Mutating a nanobody against a bacterial EndoU protein

The target is a bacterial EndoU nuclease domain-containing protein: MPNQGLVDGGVKNGPKVDAGKQGKHVPSHNNNDLNKSQWPEGDDGVKATQEAWVKGKEVNSGRNGVKKRYNHPKYGEIEVHMDSKGNIHGYPTGR

The starting binder is a 121-residue nanobody: EVQLVESGGGVVQPGGSLRLSCAASGFTFSDYILYWYRQAAGIERELIASIKIDGSTSYVKSVKGRFTISRDNSENTMYLQMNSLRAEDTGLYYCATTSGNPRELNAKKHWGQGTLVTVSS

Predicted starting complex, target first:
């Protein structure tokens, strides 16, 4: 089933999170893909993703898309992507 | 009340096979995503395989190609076929299902009691 909707973790100035793309990284979500990095069990990572966008540093990813990385005190490195509509999704990189 | 009961665990040699079952009751089985987790001593539970409502499956790299998750909605039972078992597969295996809407990010899970798998020579 395709995802629907945007979610907000309440982080000031944090763009809304695309639940479907985020869900690929969330164990409980219908879109989950275990080939991708995973947020911890019981954690959707929405607040952390917004924090990583607000506090993170832009990474040169070539010609397409905007990407940021943030070294989160709880999750380690988080990578966040912004789409053309200004919505974000993110995941812990494991690095 | 939601109940998940695992069975099929045991002692097996490296390279051997086991088939785990998870019998479910107390909910509409066919409407939920189902999961297998495992827990080795001293380690947090690890999600290793999932099977979605449409039957599509997902696996972590450490078991992909060796383990096969399946579901039989007519029997309210999920299975894990485990082949080419290794010592590092030893642990307590749990089935789980969501207690909320799987299209939402924060669905909680119901857990079984676990079945022990020991791979030893």

The site is mostly loops, including the target's V26–N35 stretch and its acidic E41–D44 segment, with helical residues such as A19 and Q22 alongside. Numbering runs sequentially along each chain, with no antibody scheme. All structures and binding effects here are model predictions, and experiments might show otherwise. Each design mutates the current lead, the best nanobody so far.

1. Might Y35→F/S50→G/N106→S be expected to bind more poorly? Yes, poorer binding is expected. The binder's Y35 hydrogen-bonds to the backbone of target P27 and S28, and phenylalanine lacks the hydroxyl to do so. Its N106 bonds to target D44, while S50 only grazes target L34. Lost hydrogen bonds are a plausible cause, but the variant has no reliable pose to check.

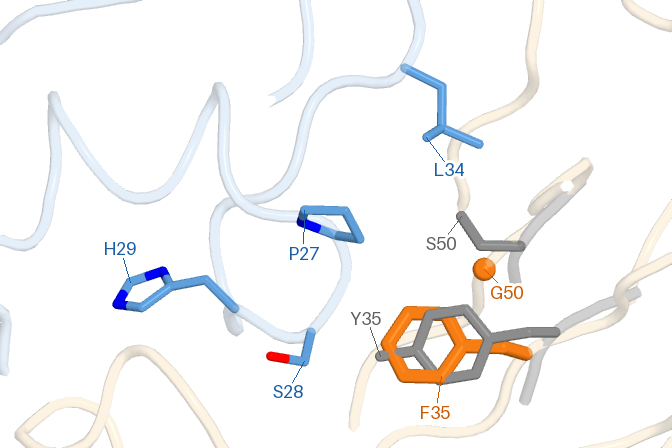
Y35→F/S50→G near target P27, S28, H29 and L34, with old side chains gray, new ones orange and target residues blue. Each close-up shows one of several predicted models, with close polar atoms joined by dashes; some don't hold up in repeat predictions, and the text doesn't count them.

2. What would you expect from R103→L/K109→Y? Weaker binding is predicted. In CDR3, R103 bonds to target H29 through its backbone, which leucine could also do. K109 rests against target S28 and forms a salt bridge with target E41. The new contacts are uncertain, but a neutral tyrosine cannot replace that charge pairing.

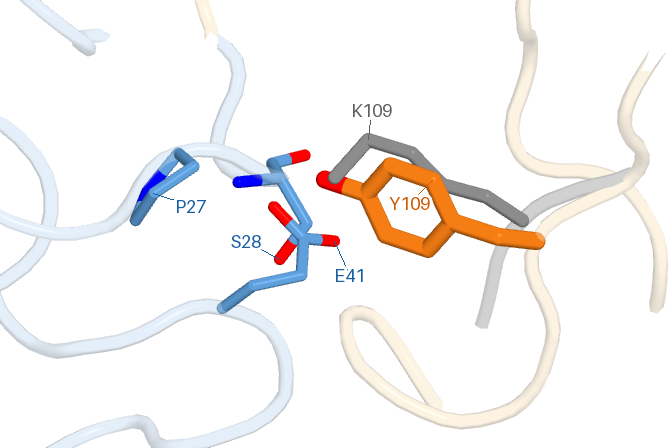
K109→Y overlaid on the earlier pose, beside target P27, S28 and E41.

3. Does L105→N/A107→N make the binder less effective? Yes, far less effective in the model. L105 in CDR3 nestles among target A19, Q22, V26, H29 and D44, whereas A107 only brushes target S28. The variant cannot be placed with confidence, but a polar amide probably suits this pocket poorly, since burying it means shedding bound water.

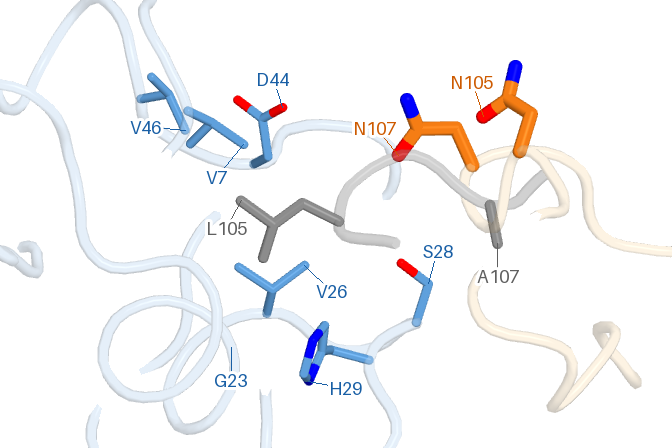
L105→N/A107→N overlaid on the earlier pose, with target V26, S28, H29 and D44.

4. Could K52→I/L105→Y boost predicted affinity? No, binding is predicted to drop sharply. Isoleucine cannot make the side-chain hydrogen bonds that K52, in CDR2, offers the backbone of target N30 and N32. Tyrosine may also be too bulky for the pocket around binder L105. No dependable pose emerges, and either mutation could be responsible.

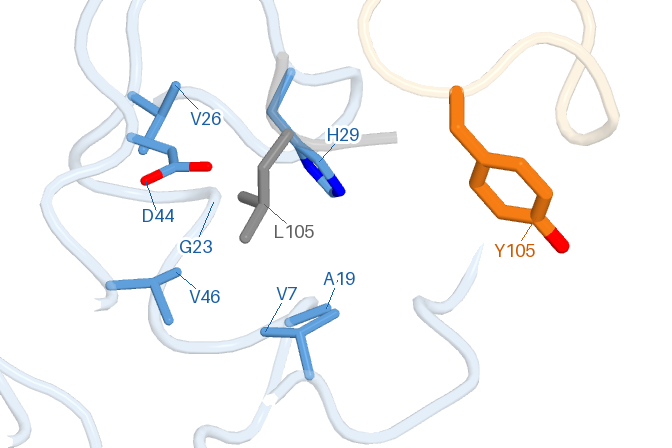
L105→Y overlaid on the earlier pose, among target A19, V26, H29 and D44.

5. Does P102→S/N106→T hurt binding? No, predicted binding is essentially unchanged, and the current lead stays. Threonine still lies against target D44, though without asparagine's hydrogen bond. The backbone bonds from binder positions 102 and 103 to target N30 and H29 also disappear, suggesting some slack in these CDR3 contacts.

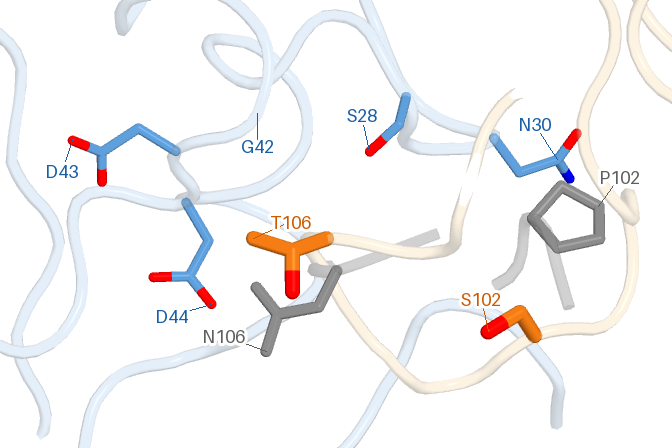
P102→S/N106→T with target S28, N30 and G42–D44.

6. Might Y32→R/S58→I/R103→T bind the target more poorly? Yes, poorer binding is expected. The binder's Y32 has no stable target contact, S58 bonds to the backbone of target L34, and R103's backbone bonds to target H29. Losing the serine hydroxyl may matter, though the variant's placement is too uncertain to tell.

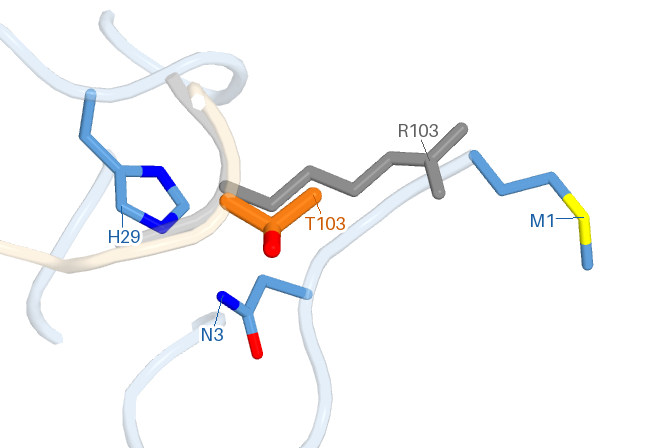
R103→T near target M1, N3 and H29.

7. What should happen with N106→R/A107→S? Expect weaker binding, probably. Arginine beside the acidic target D44 sounds attractive, but it is much longer than the asparagine that bonds there and may not fit. Binder A107 has little contact to lose. With no trustworthy pose, there is no evidence that a salt bridge forms.

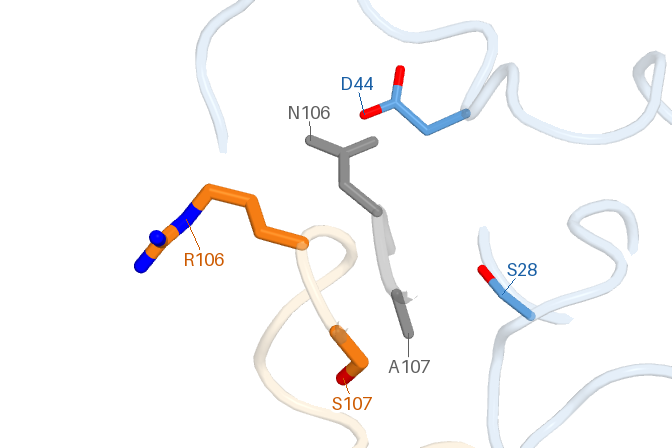
N106→R/A107→S beside target S28 and D44.

8. Does I33→V/Y35→W/K109→R render the binder less effective? Yes, it is predicted to be less effective. Each swap stays within a chemical family but alters shape. Valine offers target N30 less surface, tryptophan drops the hydroxyl that reaches target P27 and S28, and arginine reshapes the charge facing target E41. The new contacts remain unresolved.

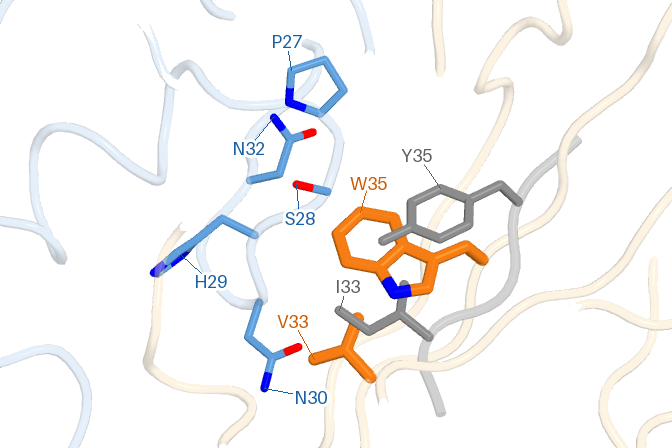
I33→V/Y35→W with target P27–N30 and N32.

9. Could S56→K/R103→W strengthen binding? Yes, stronger binding is predicted, and this becomes the current lead. W103 keeps the backbone bond to target H29 and adds packing against target P2, Q4 and N30, although binder K52 loses its bond to target N30. Neither residue at binder position 56 makes a steady contact, so the broad indole ring is the likelier contributor.

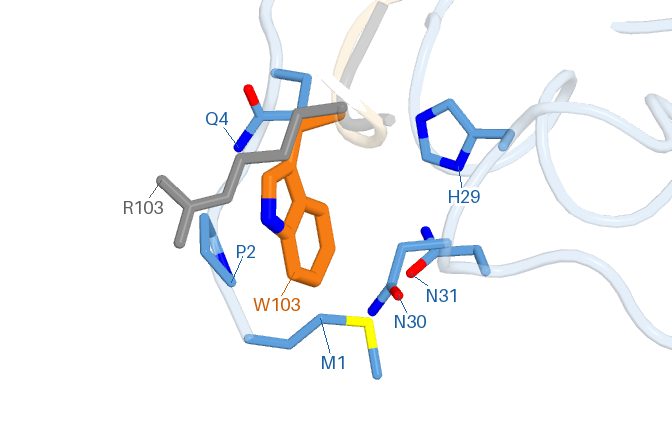
R103→W among target M1, P2, Q4 and H29–N31.

10. Does T98→I/L105→P hurt binding? Yes, the predicted loss is large. Binder T98 lies against target S28, where isoleucine might crowd it. Proline at 105 lacks leucine's reach into the pocket and constrains the CDR3 backbone. Both are plausible problems, though the model settles on no convincing pose.

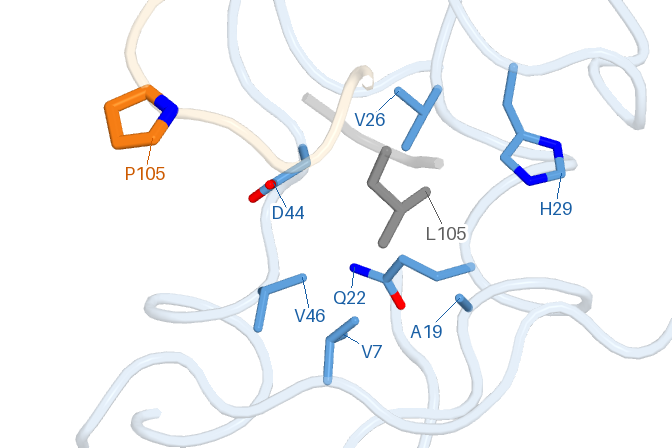
L105→P overlaid on the earlier pose, among target A19, Q22, V26, H29 and D44.

11. Might T57→L/S58→N be expected to bind more poorly? No, it is predicted to bind better, and both mutations join the current lead. N58 preserves serine's contacts with target L34 and adds hydrogen bonds to the backbone and side chain of target N32. An amide can both donate and accept, which seems to suit this loop. Binder position 57 remains unengaged, while Y35 loses its bond to target P27.

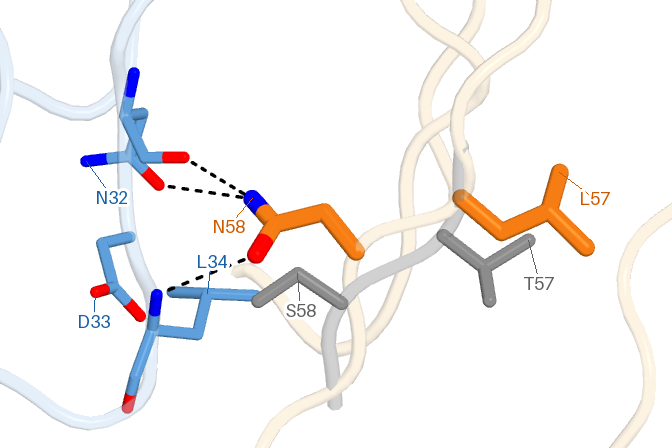
T57→L/S58→N beside target N32, D33 and L34.

12. What would you expect from Y32→R/I33→L/A107→I? Expect stronger binding, probably, making this the current lead. The contacts do not explain the gain. In CDR1, R32 stays unengaged and L33 meets target N30 as isoleucine did. In CDR3, I107 only skims target S28, and N106 even loses its hydrogen bond to target D44.

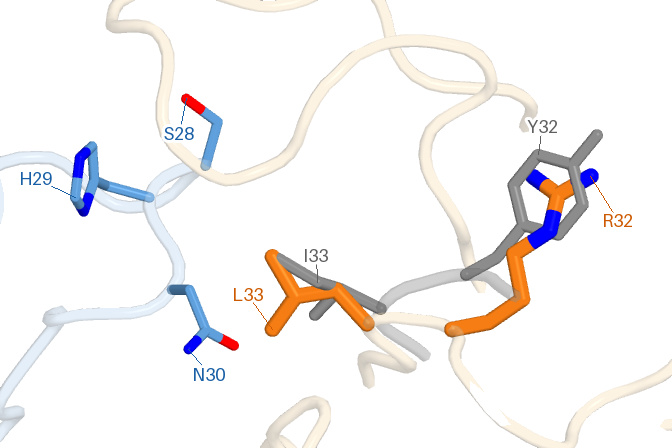
Y32→R/I33→L near target S28, H29 and N30.

13. Does N58→S/I107→A make the binder less effective? Yes, restoring these starting residues weakens predicted binding. Serine now scarcely reaches target N32 and L34, and binder V60 also loses its packing against target L34. Binder position 107 is marginal either way, which points toward the missing asparagine hydrogen bonds.

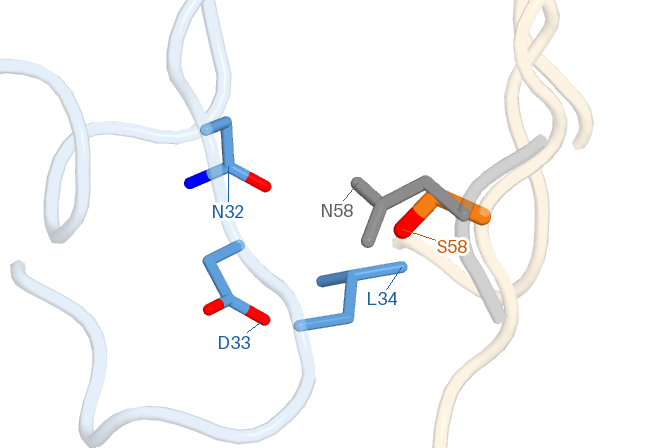
N58→S beside target N32, D33 and L34.

14. Could Y35→R/Y59→F boost predicted affinity? No, computed binding falls steeply. R35 gains a salt bridge to target E41 and a bond to the backbone of target P27, but gives up tyrosine's packing and hydrogen bond at target S28. Binder K109 also slips off that serine. Binder position 59 stays peripheral, so the new charge pair seems a poor trade for the tyrosine.

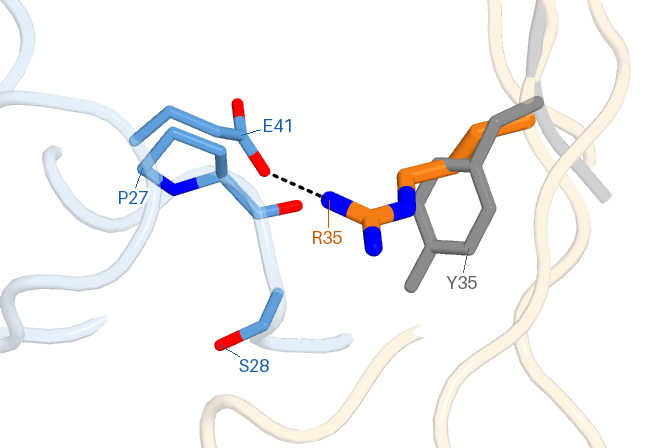
Y35→R with target P27, S28 and E41.

15. Does T98→S/I107→N hurt binding? No, modelled binding stays about level, so the current lead is kept. Neither threonine nor serine at binder position 98 holds a contact here. N107 adds a hydrogen bond to the backbone of target S28, which may merely repay the cost of displacing water.

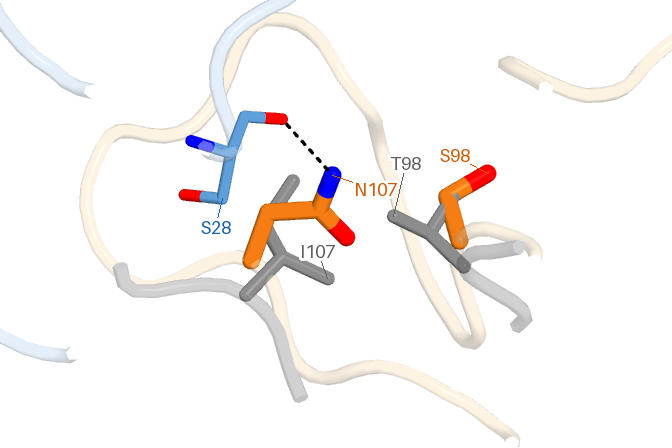
T98→S/I107→N near target S28.

16. Might P102→S/K109→D bind more poorly? Yes, far poorer binding is expected. S102 keeps the backbone bond to target N30, but D109 replaces the salt bridge to target E41 with a like charge. Binder Y35 and Y37 lose their hydrogen bonds, although binder R45 now pairs with target E41. Since design 5 tolerates P102→S, the charge reversal is the likelier cause.

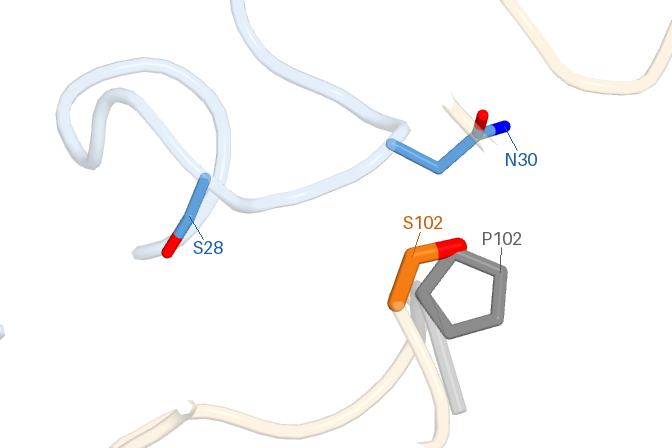
P102→S beside target S28 and N30.

17. What should happen with Y59→N/E104→D? Weaker binding is predicted. Binder position 59 just grazes target L34 and N35 before and after, and position 104 stays on the fringe near target H29. Neighbouring W103 trades packing against target M1 for target H29, but these small shifts offer no clear explanation.

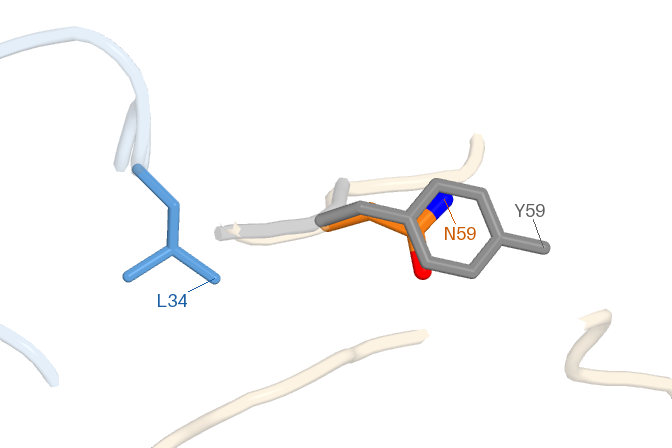
Y59→N near target L34.

The best overall is design 12, which carries Y32→R/I33→L/S56→K/T57→L/S58→N/R103→W/A107→I. It is predicted to bind far better than the start, with moderate confidence in its interface.

Its sequence is: EVQLVESGGGVVQPGGSLRLSCAASGFTFSDRLLYWYRQAAGIERELIASIKIDGKLNYVKSVKGRFTISRDNSENTMYLQMNSLRAEDTGLYYCATTSGNPWELNIKKHWGQGTLVTVSS

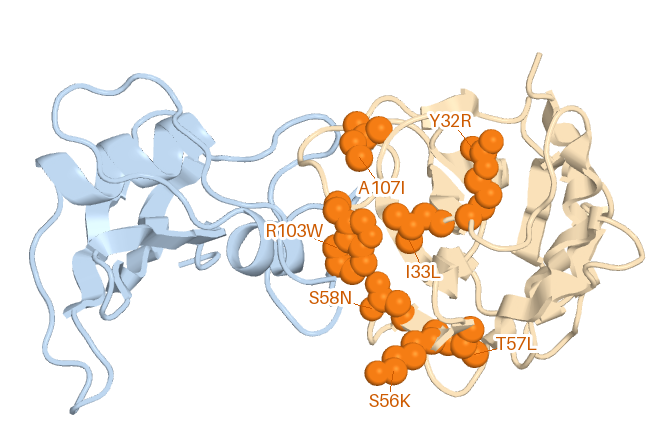
The final complex, with the target pale blue, the binder pale orange and side chains that differ from the start as orange spheres.

So what does this target want from a binder? In CDR3, the predictions favor leucine at 105 for the pocket lined by target A19, Q22, V26 and H29, a broad aromatic at 103 against the target's N-terminus, and lysine at 109 opposite target E41. Elsewhere they favor side chains that hydrogen-bond to loop backbone: Y35 for target S28, and N58 for target N32 and L34. Binder L33 and K52 add packing at target N30, while framework residues Y37, L47 and V60 meet target E41 or L34 but are never varied.

The predictions disfavor designs that put asparagine, tyrosine or proline at binder position 105, make 109 acidic, or replace Y35, even with another aromatic. An extra hydrogen bond or salt bridge does not guarantee a predicted gain. Because every design changes several residues together, each of these preferences remains an inference.